Mutating a minibinder against a SpoT/RelA (p)ppGpp synthetase

The target is (p)ppGpp synthetase I, SpoT/RelA, from the Microgenomates group, possibly a single domain of it.

Target sequence: MYAPALEFAKLAHHGQKRLSGEPFVNHPMAVAKTLQTWHLDETTVVAGLLHDTVEDGGATRQDLVKEFGEEVTQLVDGVTKITNIRL

Starting binder: QSFKEEVKEKLEVLENGLEKFKNTEEIFKKLEFKNFKGGKPFPPFSKDPSKDFRLFAIAYALYSDSDDPEEGAENLLALFKNRIEALKKVLAQ

Predicted complex (target, then binder):
Amino acid sequence: MYAPALEFAKLAHHGQKRLSGEPFVNHPMAVAKTLQTWHLDETTVVAGLLHDTVEDGGATRQDLVKEFGEEVTQLVDGVTKITNIRL
Amino acid sequence: QSFKEEVKEKLEVLENGLEKFKNTEEIFKKLEFKNFKGGKPFPPFSKDPSKDFRLFAIAYALYSDSDDPEEGAENLLALFKNRIEALKKVLAQ
Repeated sequence: MYAPALEFAKLAHHGQKRLSGEPFVNHPMAVAKTLQTWHLDETTVVAGLLHDTVEDGGATRQDLVKEFGEEVTQLVDGVTKITNIRL
Repeated sequence: QSFKEEVKEKLEVLENGLEKFKNTEEIFKKLEFKNFKGGKPFPPFSKDPSKDFRLFAIAYALYSDSDDPEEGAENLLALFKNRIEALKKVLAQ
């Protein structure tokens, strides 16, 4: 599930850059590597890799459900809710 | 859904997350930020971790992108607390 998720993330973030000038996809890749180092399950690793693809990327929630299922998508939604609480 | 109802929902998510974060932070610190810096990978926490545990692992990993993962965890905790206090002020008006 990781390899298709990586390709999905690369497409969703295509052309996006961090402030340093490096590709934006390097950020979720680092998150996924950290989760792998902690021996989290593949669903969690994939959700970490995909966590910004809807909010900051070119993907829809429906794309995530279709490609990766509801469990991954609910984790991505949860991370977005934590990071986006506003007044 | 009204603006106040939306704020209450977000506050509930944050308060539940903070409580679960405090519980998992002790486990993460005990098990392995020290090993991450120079050592062995974590052993698996469980064969079938809960959705909430997975969520906080991802949030922790978001902040471990720094050179000091303990500082990252402190920044994440401060972020939760600050956002909770801001939402409580909105509801009090």

Every structure and binding outcome here comes from prediction, with nothing measured.

The first variant puts L55I and L62I into the binder's second helix. Neither leucine has reliable contacts, since the model cannot confidently dock the starting design. The variant comes out ahead in the prediction and becomes the incumbent, the best design so far. Ile55 rests against target Leu75, Gly78, Val79 and Ile82, and Ile62 against target Val31 and His51. Branching nearer the backbone may suit these largely greasy surfaces, though either mutation could be responsible.

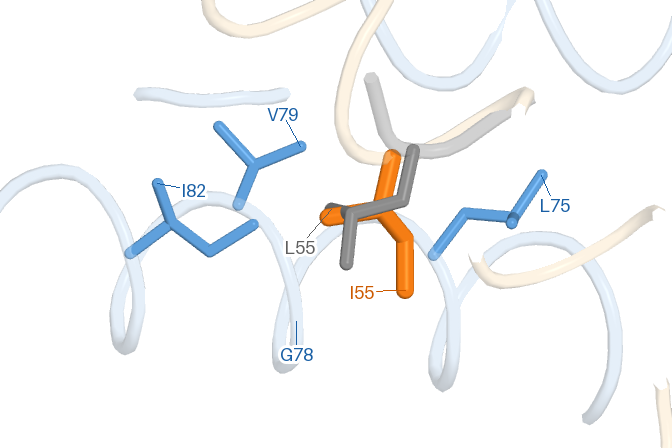
L55I beside target Leu75, Gly78, Val79 and Ile82, with the old side chain gray, the new one orange and the target blue. In every panel, a dashed line is a polar contact in that particular model; the description keeps to bonds found in a majority of the models.

Next come A59S, D65Q and N75L. Binder Ala59 grazes target Ile82, loop residue Asp65 pairs with target Arg18 and hydrogen-bonds to His27, and third-helix Asn75 touches target Leu87. The set is predicted to be tolerated, and the incumbent stays. Ser59 remains marginal, the new leucine keeps the asparagine's partner, and Gln65 moves to target Ala30, Val31 and Thr34, perhaps trading one polar attachment for another.

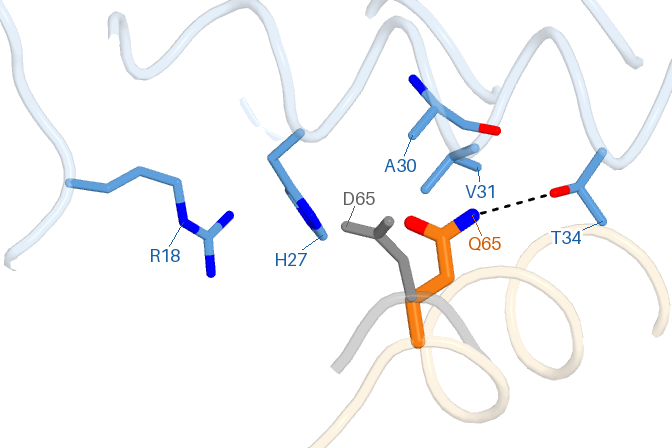
D65Q with target Arg18, His27, Ala30, Val31 and Thr34.

R54Q, A59F and Y60P all alter the second helix. Binder Arg54 forms salt bridges with target Asp41 and Glu71, Ala59 skims target Ile82, and Tyr60 leans on target Trp38. Predicted affinity is lower, and no dependable pose remains. Lost charge pairing, added bulk and a helix-breaking proline are all plausible causes.

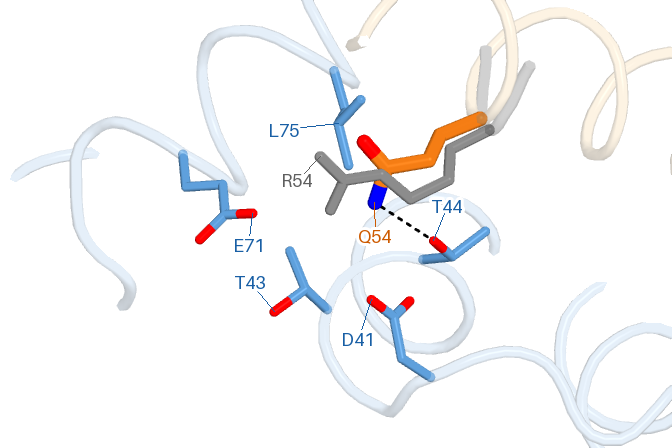
R54Q with target Asp41, Thr43, Thr44, Glu71 and Leu75.

A57I and A61E enlarge two alanines on that helix. Ala57 brushes target Leu35, Trp38 and Leu40, while Ala61 nestles against target Thr34, Leu35 and Trp38. This is a predicted loss, with the docking uncertain. Space may be short here, and burying glutamate against greasy residues is usually costly.

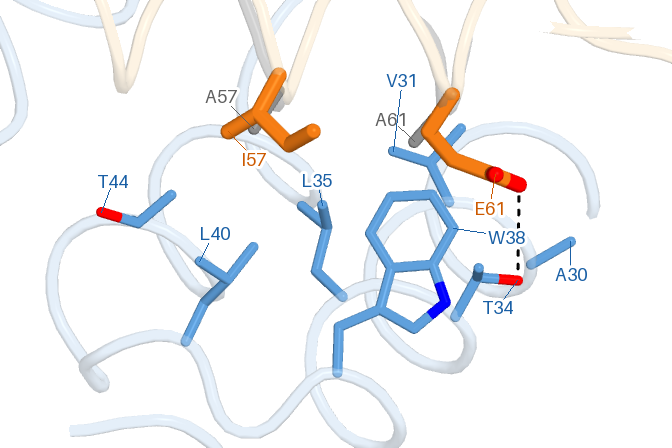
A61E and A57I near target Thr34, Leu35, Trp38 and Leu40.

Another variant combines A57I with I55F and D65S. Besides the small alanine, it replaces the isoleucine lying on target Leu75 and Val79 and the aspartate paired with target Arg18. It comes out behind in the prediction and cannot be placed reliably. Crowding by the larger side chains seems likelier than a need for Asp65, whose replacement was tolerated earlier.

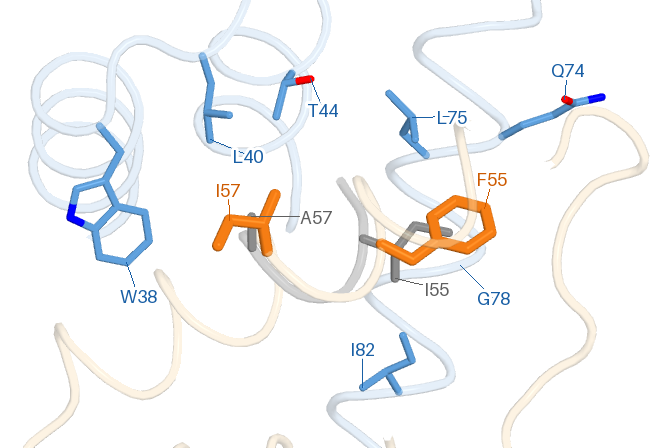
I55F and A57I near target Trp38, Leu40, Leu75, Gly78 and Ile82.

P49Y changes a loop proline with no lasting target contact, and Y60A removes the ring beside target Trp38. The prediction is essentially level, so the incumbent holds. Tyr49 reaches target Asp41, Ala60 still touches Trp38, and binder Phe33 joins it there, possibly covering for the missing ring.

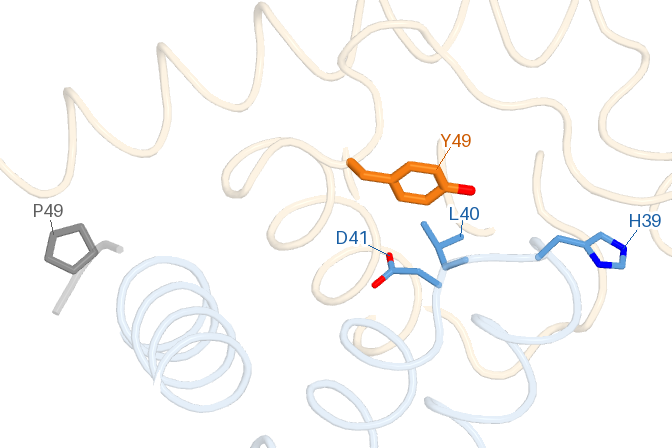
P49Y near target His39, Leu40 and Asp41, with the old binder overlaid on the new pose.

F42Y, I58W and G72Y each add bulk. Loop Phe42 and third-helix Gly72 have no regular target partners, but Ile58 sits among target Leu35, Thr44, Ala47, Gly48 and Val79. The variant is far less likely to bind, by the model, and has no trustworthy pose. Tryptophan probably overfills the isoleucine's hollow, although the tyrosines could also disturb the binder's fold.

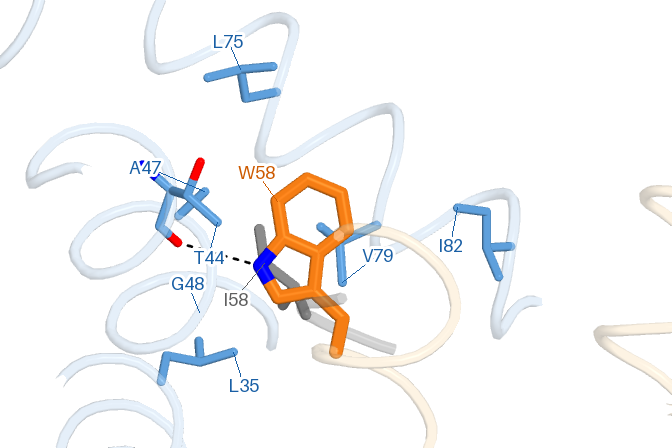
I58W among target Leu35, Thr44, Ala47, Gly48 and Val79.

R83K and L87F change third-helix residues that make no consistent contact with the target. The pair is a predicted gain and becomes the incumbent. Binder Lys83 hydrogen-bonds to the backbone of target Ile85, and Phe87 covers target Ile85, Arg86 and Leu87. First-helix Val7 and Lys10 engage the same loop. A better grip on this tail apparently outweighs the loss of binder Asp65's contacts.

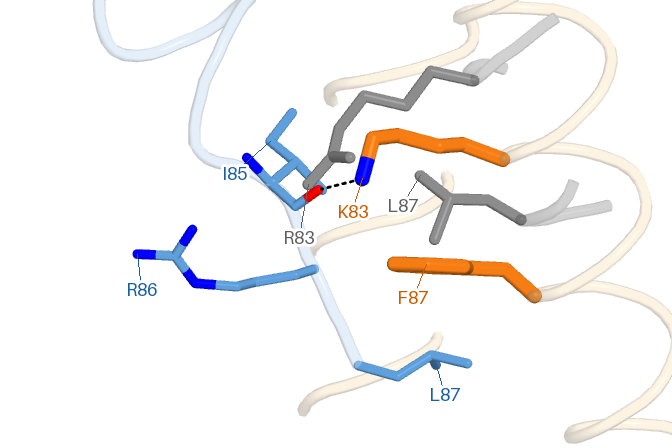
L87F and R83K beside target Ile85, Arg86 and Leu87, with the old binder overlaid on the new pose.

Then come P49H, K51T and I62T. Binder Pro49 now grazes target Asp41, Lys51 brushes target Gln74 and Leu75, and Ile62 rests on target Val31 and His51. The combination is predicted to be advantageous and is carried forward. Thr51 settles against Gln74, His49 has no stable partner, and Thr62 makes only glancing contact. Binder Lys10 adds packing on target Arg86, and Ile55 on target Ile82, so the benefit may lie in how the whole binder sits.

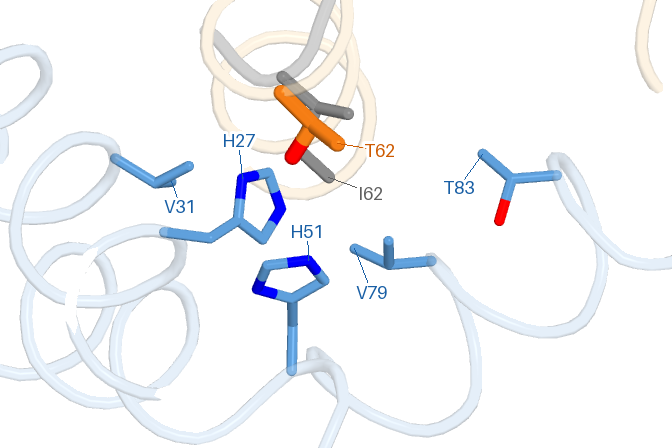
I62T near target His27, Val31 and His51.

R54Q returns alongside Y60A, replacing the arginine paired with target Asp41 and Glu71 and the tyrosine on target Trp38. The result is a large predicted loss. Gln54 hydrogen-bonds to target Thr44 but cannot form salt bridges, while Ala60 still touches Trp38. Since Y60A was tolerated in an earlier combination, the missing charge is the stronger suspect.

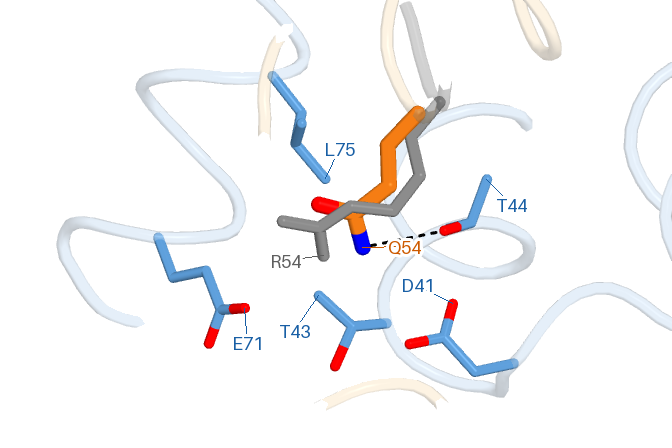
R54Q with target Asp41, Thr43, Thr44, Glu71 and Leu75.

Pairing R54Q with A59N changes that arginine and the alanine skimming target Ile82 and Thr83. Predicted affinity is much lower. Gln54 hydrogen-bonds to target Asp41 and Thr44, and Asn59 hardly engages. Neutral hydrogen bonds seem a poor substitute for charge at this acidic patch, though R54Q is never tested alone.

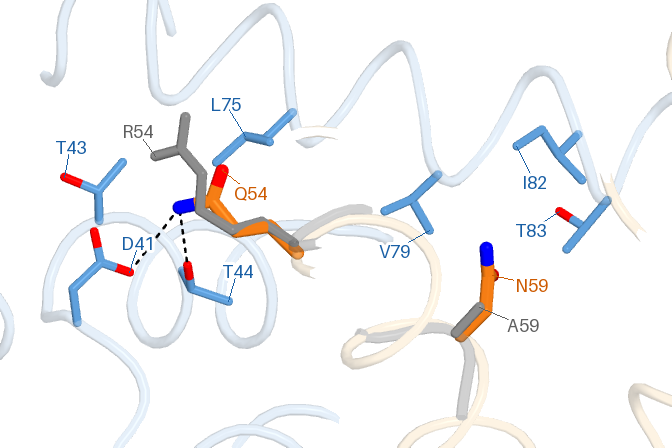
R54Q and A59N near target Asp41, Thr44, Leu75, Val79 and Thr83.

F36I and P41E alter the binder's long loop, where Phe36 lies on target Trp38 and Pro41 brushes target His39. The variant comes out behind in the prediction. Neither replacement holds a contact. Isoleucine may lack the ring's reach, and losing proline may loosen the loop.

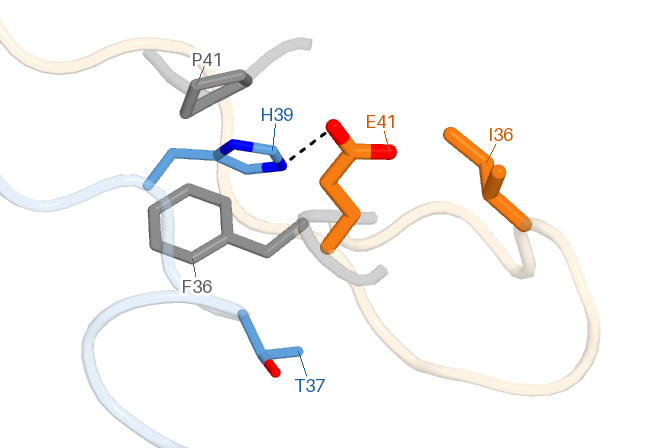
F36I and P41E near target Thr37 and His39, with the old binder overlaid on the new pose.

F36L swaps the same ring on target Trp38 for leucine, while H49S changes a loop residue with no regular partner. This is predicted to be severely damaging. Neither new residue engages the target, and binder Asp67 loses its backbone hydrogen bond to Trp38. Again the ring may matter, but the contacts do not explain so large a drop.

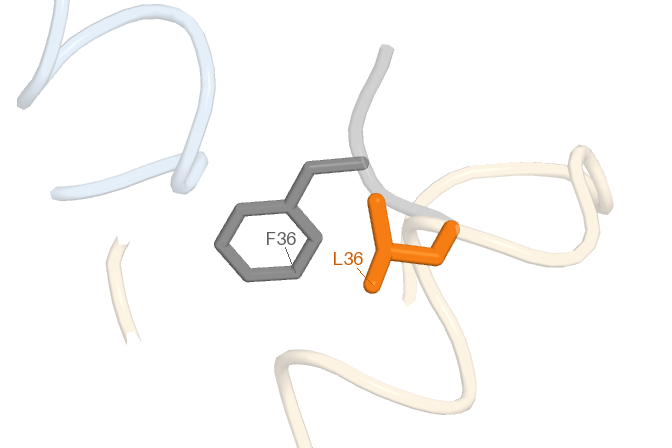
F36L, with the old binder overlaid on the new pose and no target residue close enough to draw.

K10N and P41K come next. Binder Lys10 lies along target Ile85 and Arg86, hydrogen-bonding to the latter's backbone, and Pro41 just reaches target His39. The variant falls far behind in the prediction. Lys41 packs against His39, but Asn10 keeps only Ile85, and binder Val7 lets go of target Leu87. Asparagine is probably too short to secure the tail.

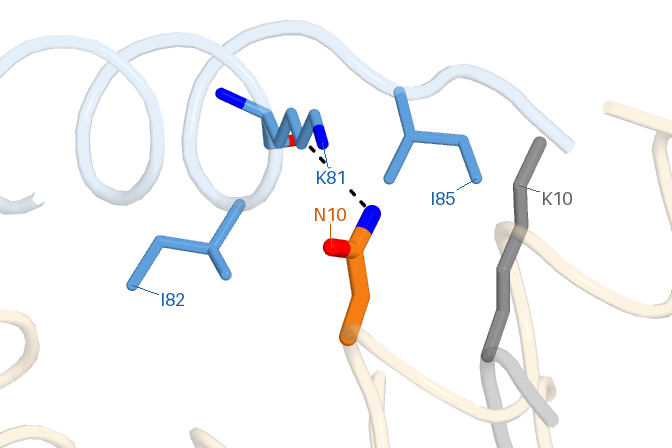
K10N near target Lys81, Ile82 and Ile85, with the old binder overlaid on the new pose.

V7E, K10Y and A59N replace the valine on target Leu87, the lysine holding target Arg86, and the alanine near target Ile82. Predicted affinity drops sharply, leaving no credible pose. Glutamate is a poor partner for leucine and tyrosine lacks lysine's flexible amine, so the tail may be released, though Asn59 could contribute.

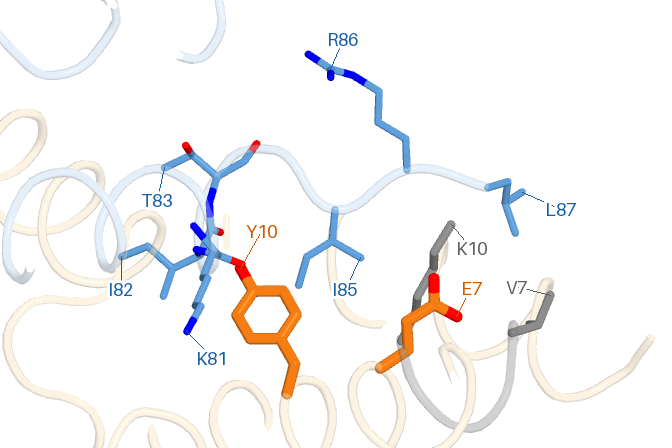
K10Y and V7E near target Ile85, Arg86 and Leu87, with the variant overlaid on the earlier pose.

A61N changes the alanine tucked against target Thr34, Leu35 and Trp38, and L76A trims a third-helix leucine grazing target Ile82 and Thr83. The variant is much less likely to bind, by the model. The binder shifts, Asn61 loses Leu35, Ala76 has no steady contact, and binder Lys10 leaves target Arg86. A larger polar residue may fit this snug spot badly, or the trimmed leucine may weaken the binder's core.

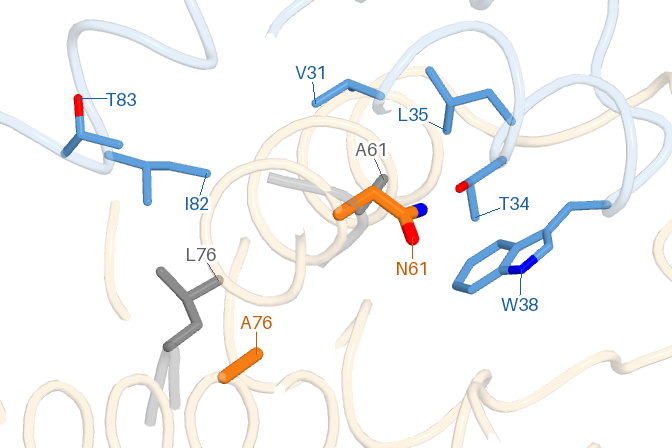
A61N and L76A near target Thr34, Leu35, Trp38, Ile82 and Thr83.

K83R restores an original residue, accompanied by V90L. Binder Lys83 hydrogen-bonds to the backbone of target Thr83 and Ile85, and Val90 touches target Leu87. The predicted loss is large. Both replacements keep those contacts, but Arg83 presses close to target Arg86, and binder Val7 loses target Leu87. Repulsion between the arginines is a plausible cause, though the bulkier Leu90 may share the blame.

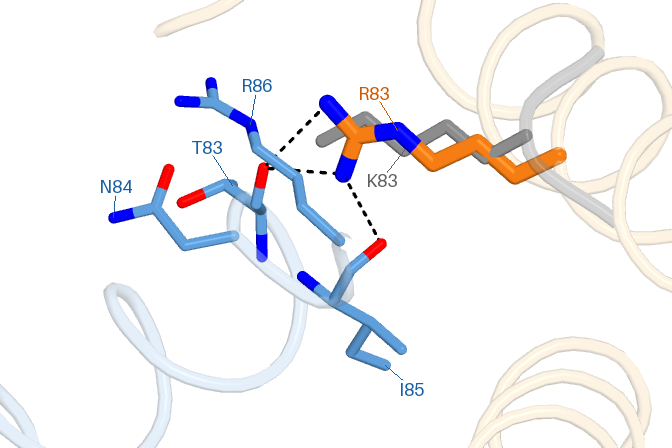
K83R beside target Thr83, Asn84, Ile85 and Arg86.

V13F enlarges a first-helix valine resting on target Ile85, and D68S changes an aspartate that skims target Trp38. The variant comes out ahead in the prediction and becomes the incumbent. Phe13 spans target Lys81, Ile82 and Ile85, while Ser68 stays peripheral. Binder Phe28 takes over from Phe36 on Trp38, and Phe42 reaches target Tyr2 and Glu42. The broader greasy contact of Phe13 is a likely contributor, though it is not isolated.

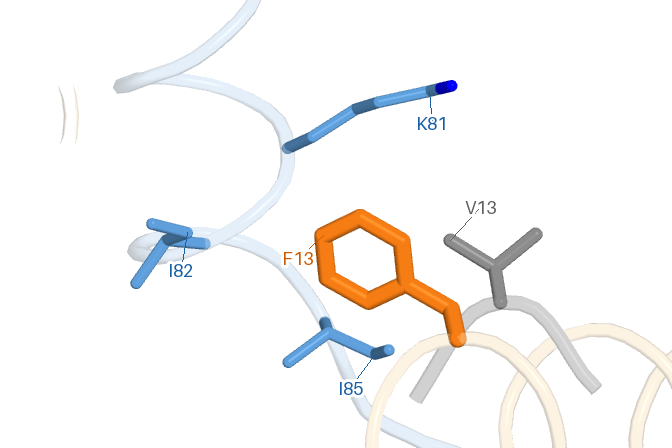
V13F against target Lys81, Ile82 and Ile85.

This design is the best overall, far ahead of the start in the prediction and with a confidently modelled interface. It carries V13F, P49H, K51T, L55I, L62T, D68S, R83K and L87F.

Final binder: QSFKEEVKEKLEFLENGLEKFKNTEEIFKKLEFKNFKGGKPFPPFSKDHSTDFRIFAIAYATYSDSDSPEEGAENLLALFKNKIEAFKKVLAQ

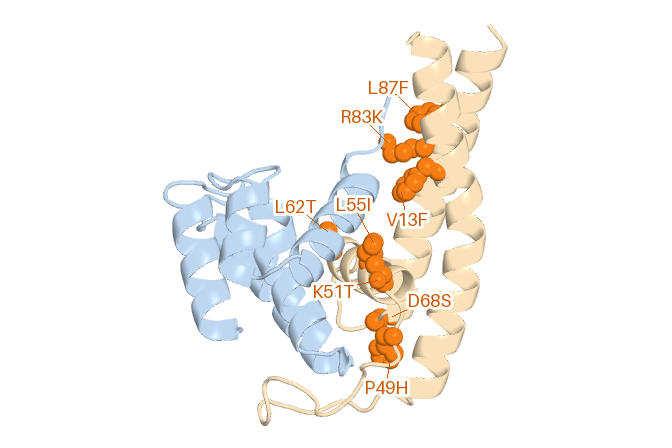
The final complex, with the target pale blue, the binder pale orange and side chains that differ from the start as orange spheres.

The predictions favor a binder whose second helix fits closely against the target's greasy surface. That means isoleucines at binder positions 55 and 58 around target Val79, small alanines at 57 and 61, and a positive Arg54 facing target Asp41 and Glu71. Aromatic binder residues, including Phe28 and Phe36, accompany target Trp38 and His39.

They also favor holding the target's tail, from Ile82 to Leu87, with hydrophobic binder residues Val7, Phe13 and Phe87, while Lys10 and Lys83 hydrogen-bond to its backbone. Binder position 65 appears more forgiving, as does 60 short of proline. Although mutations were always tested in groups, the predictions argue against extra bulk at binder positions 55, 57 and 58, polar groups at 61, losing the ring at 36, neutralizing Arg54, and placing an arginine beside target Arg86.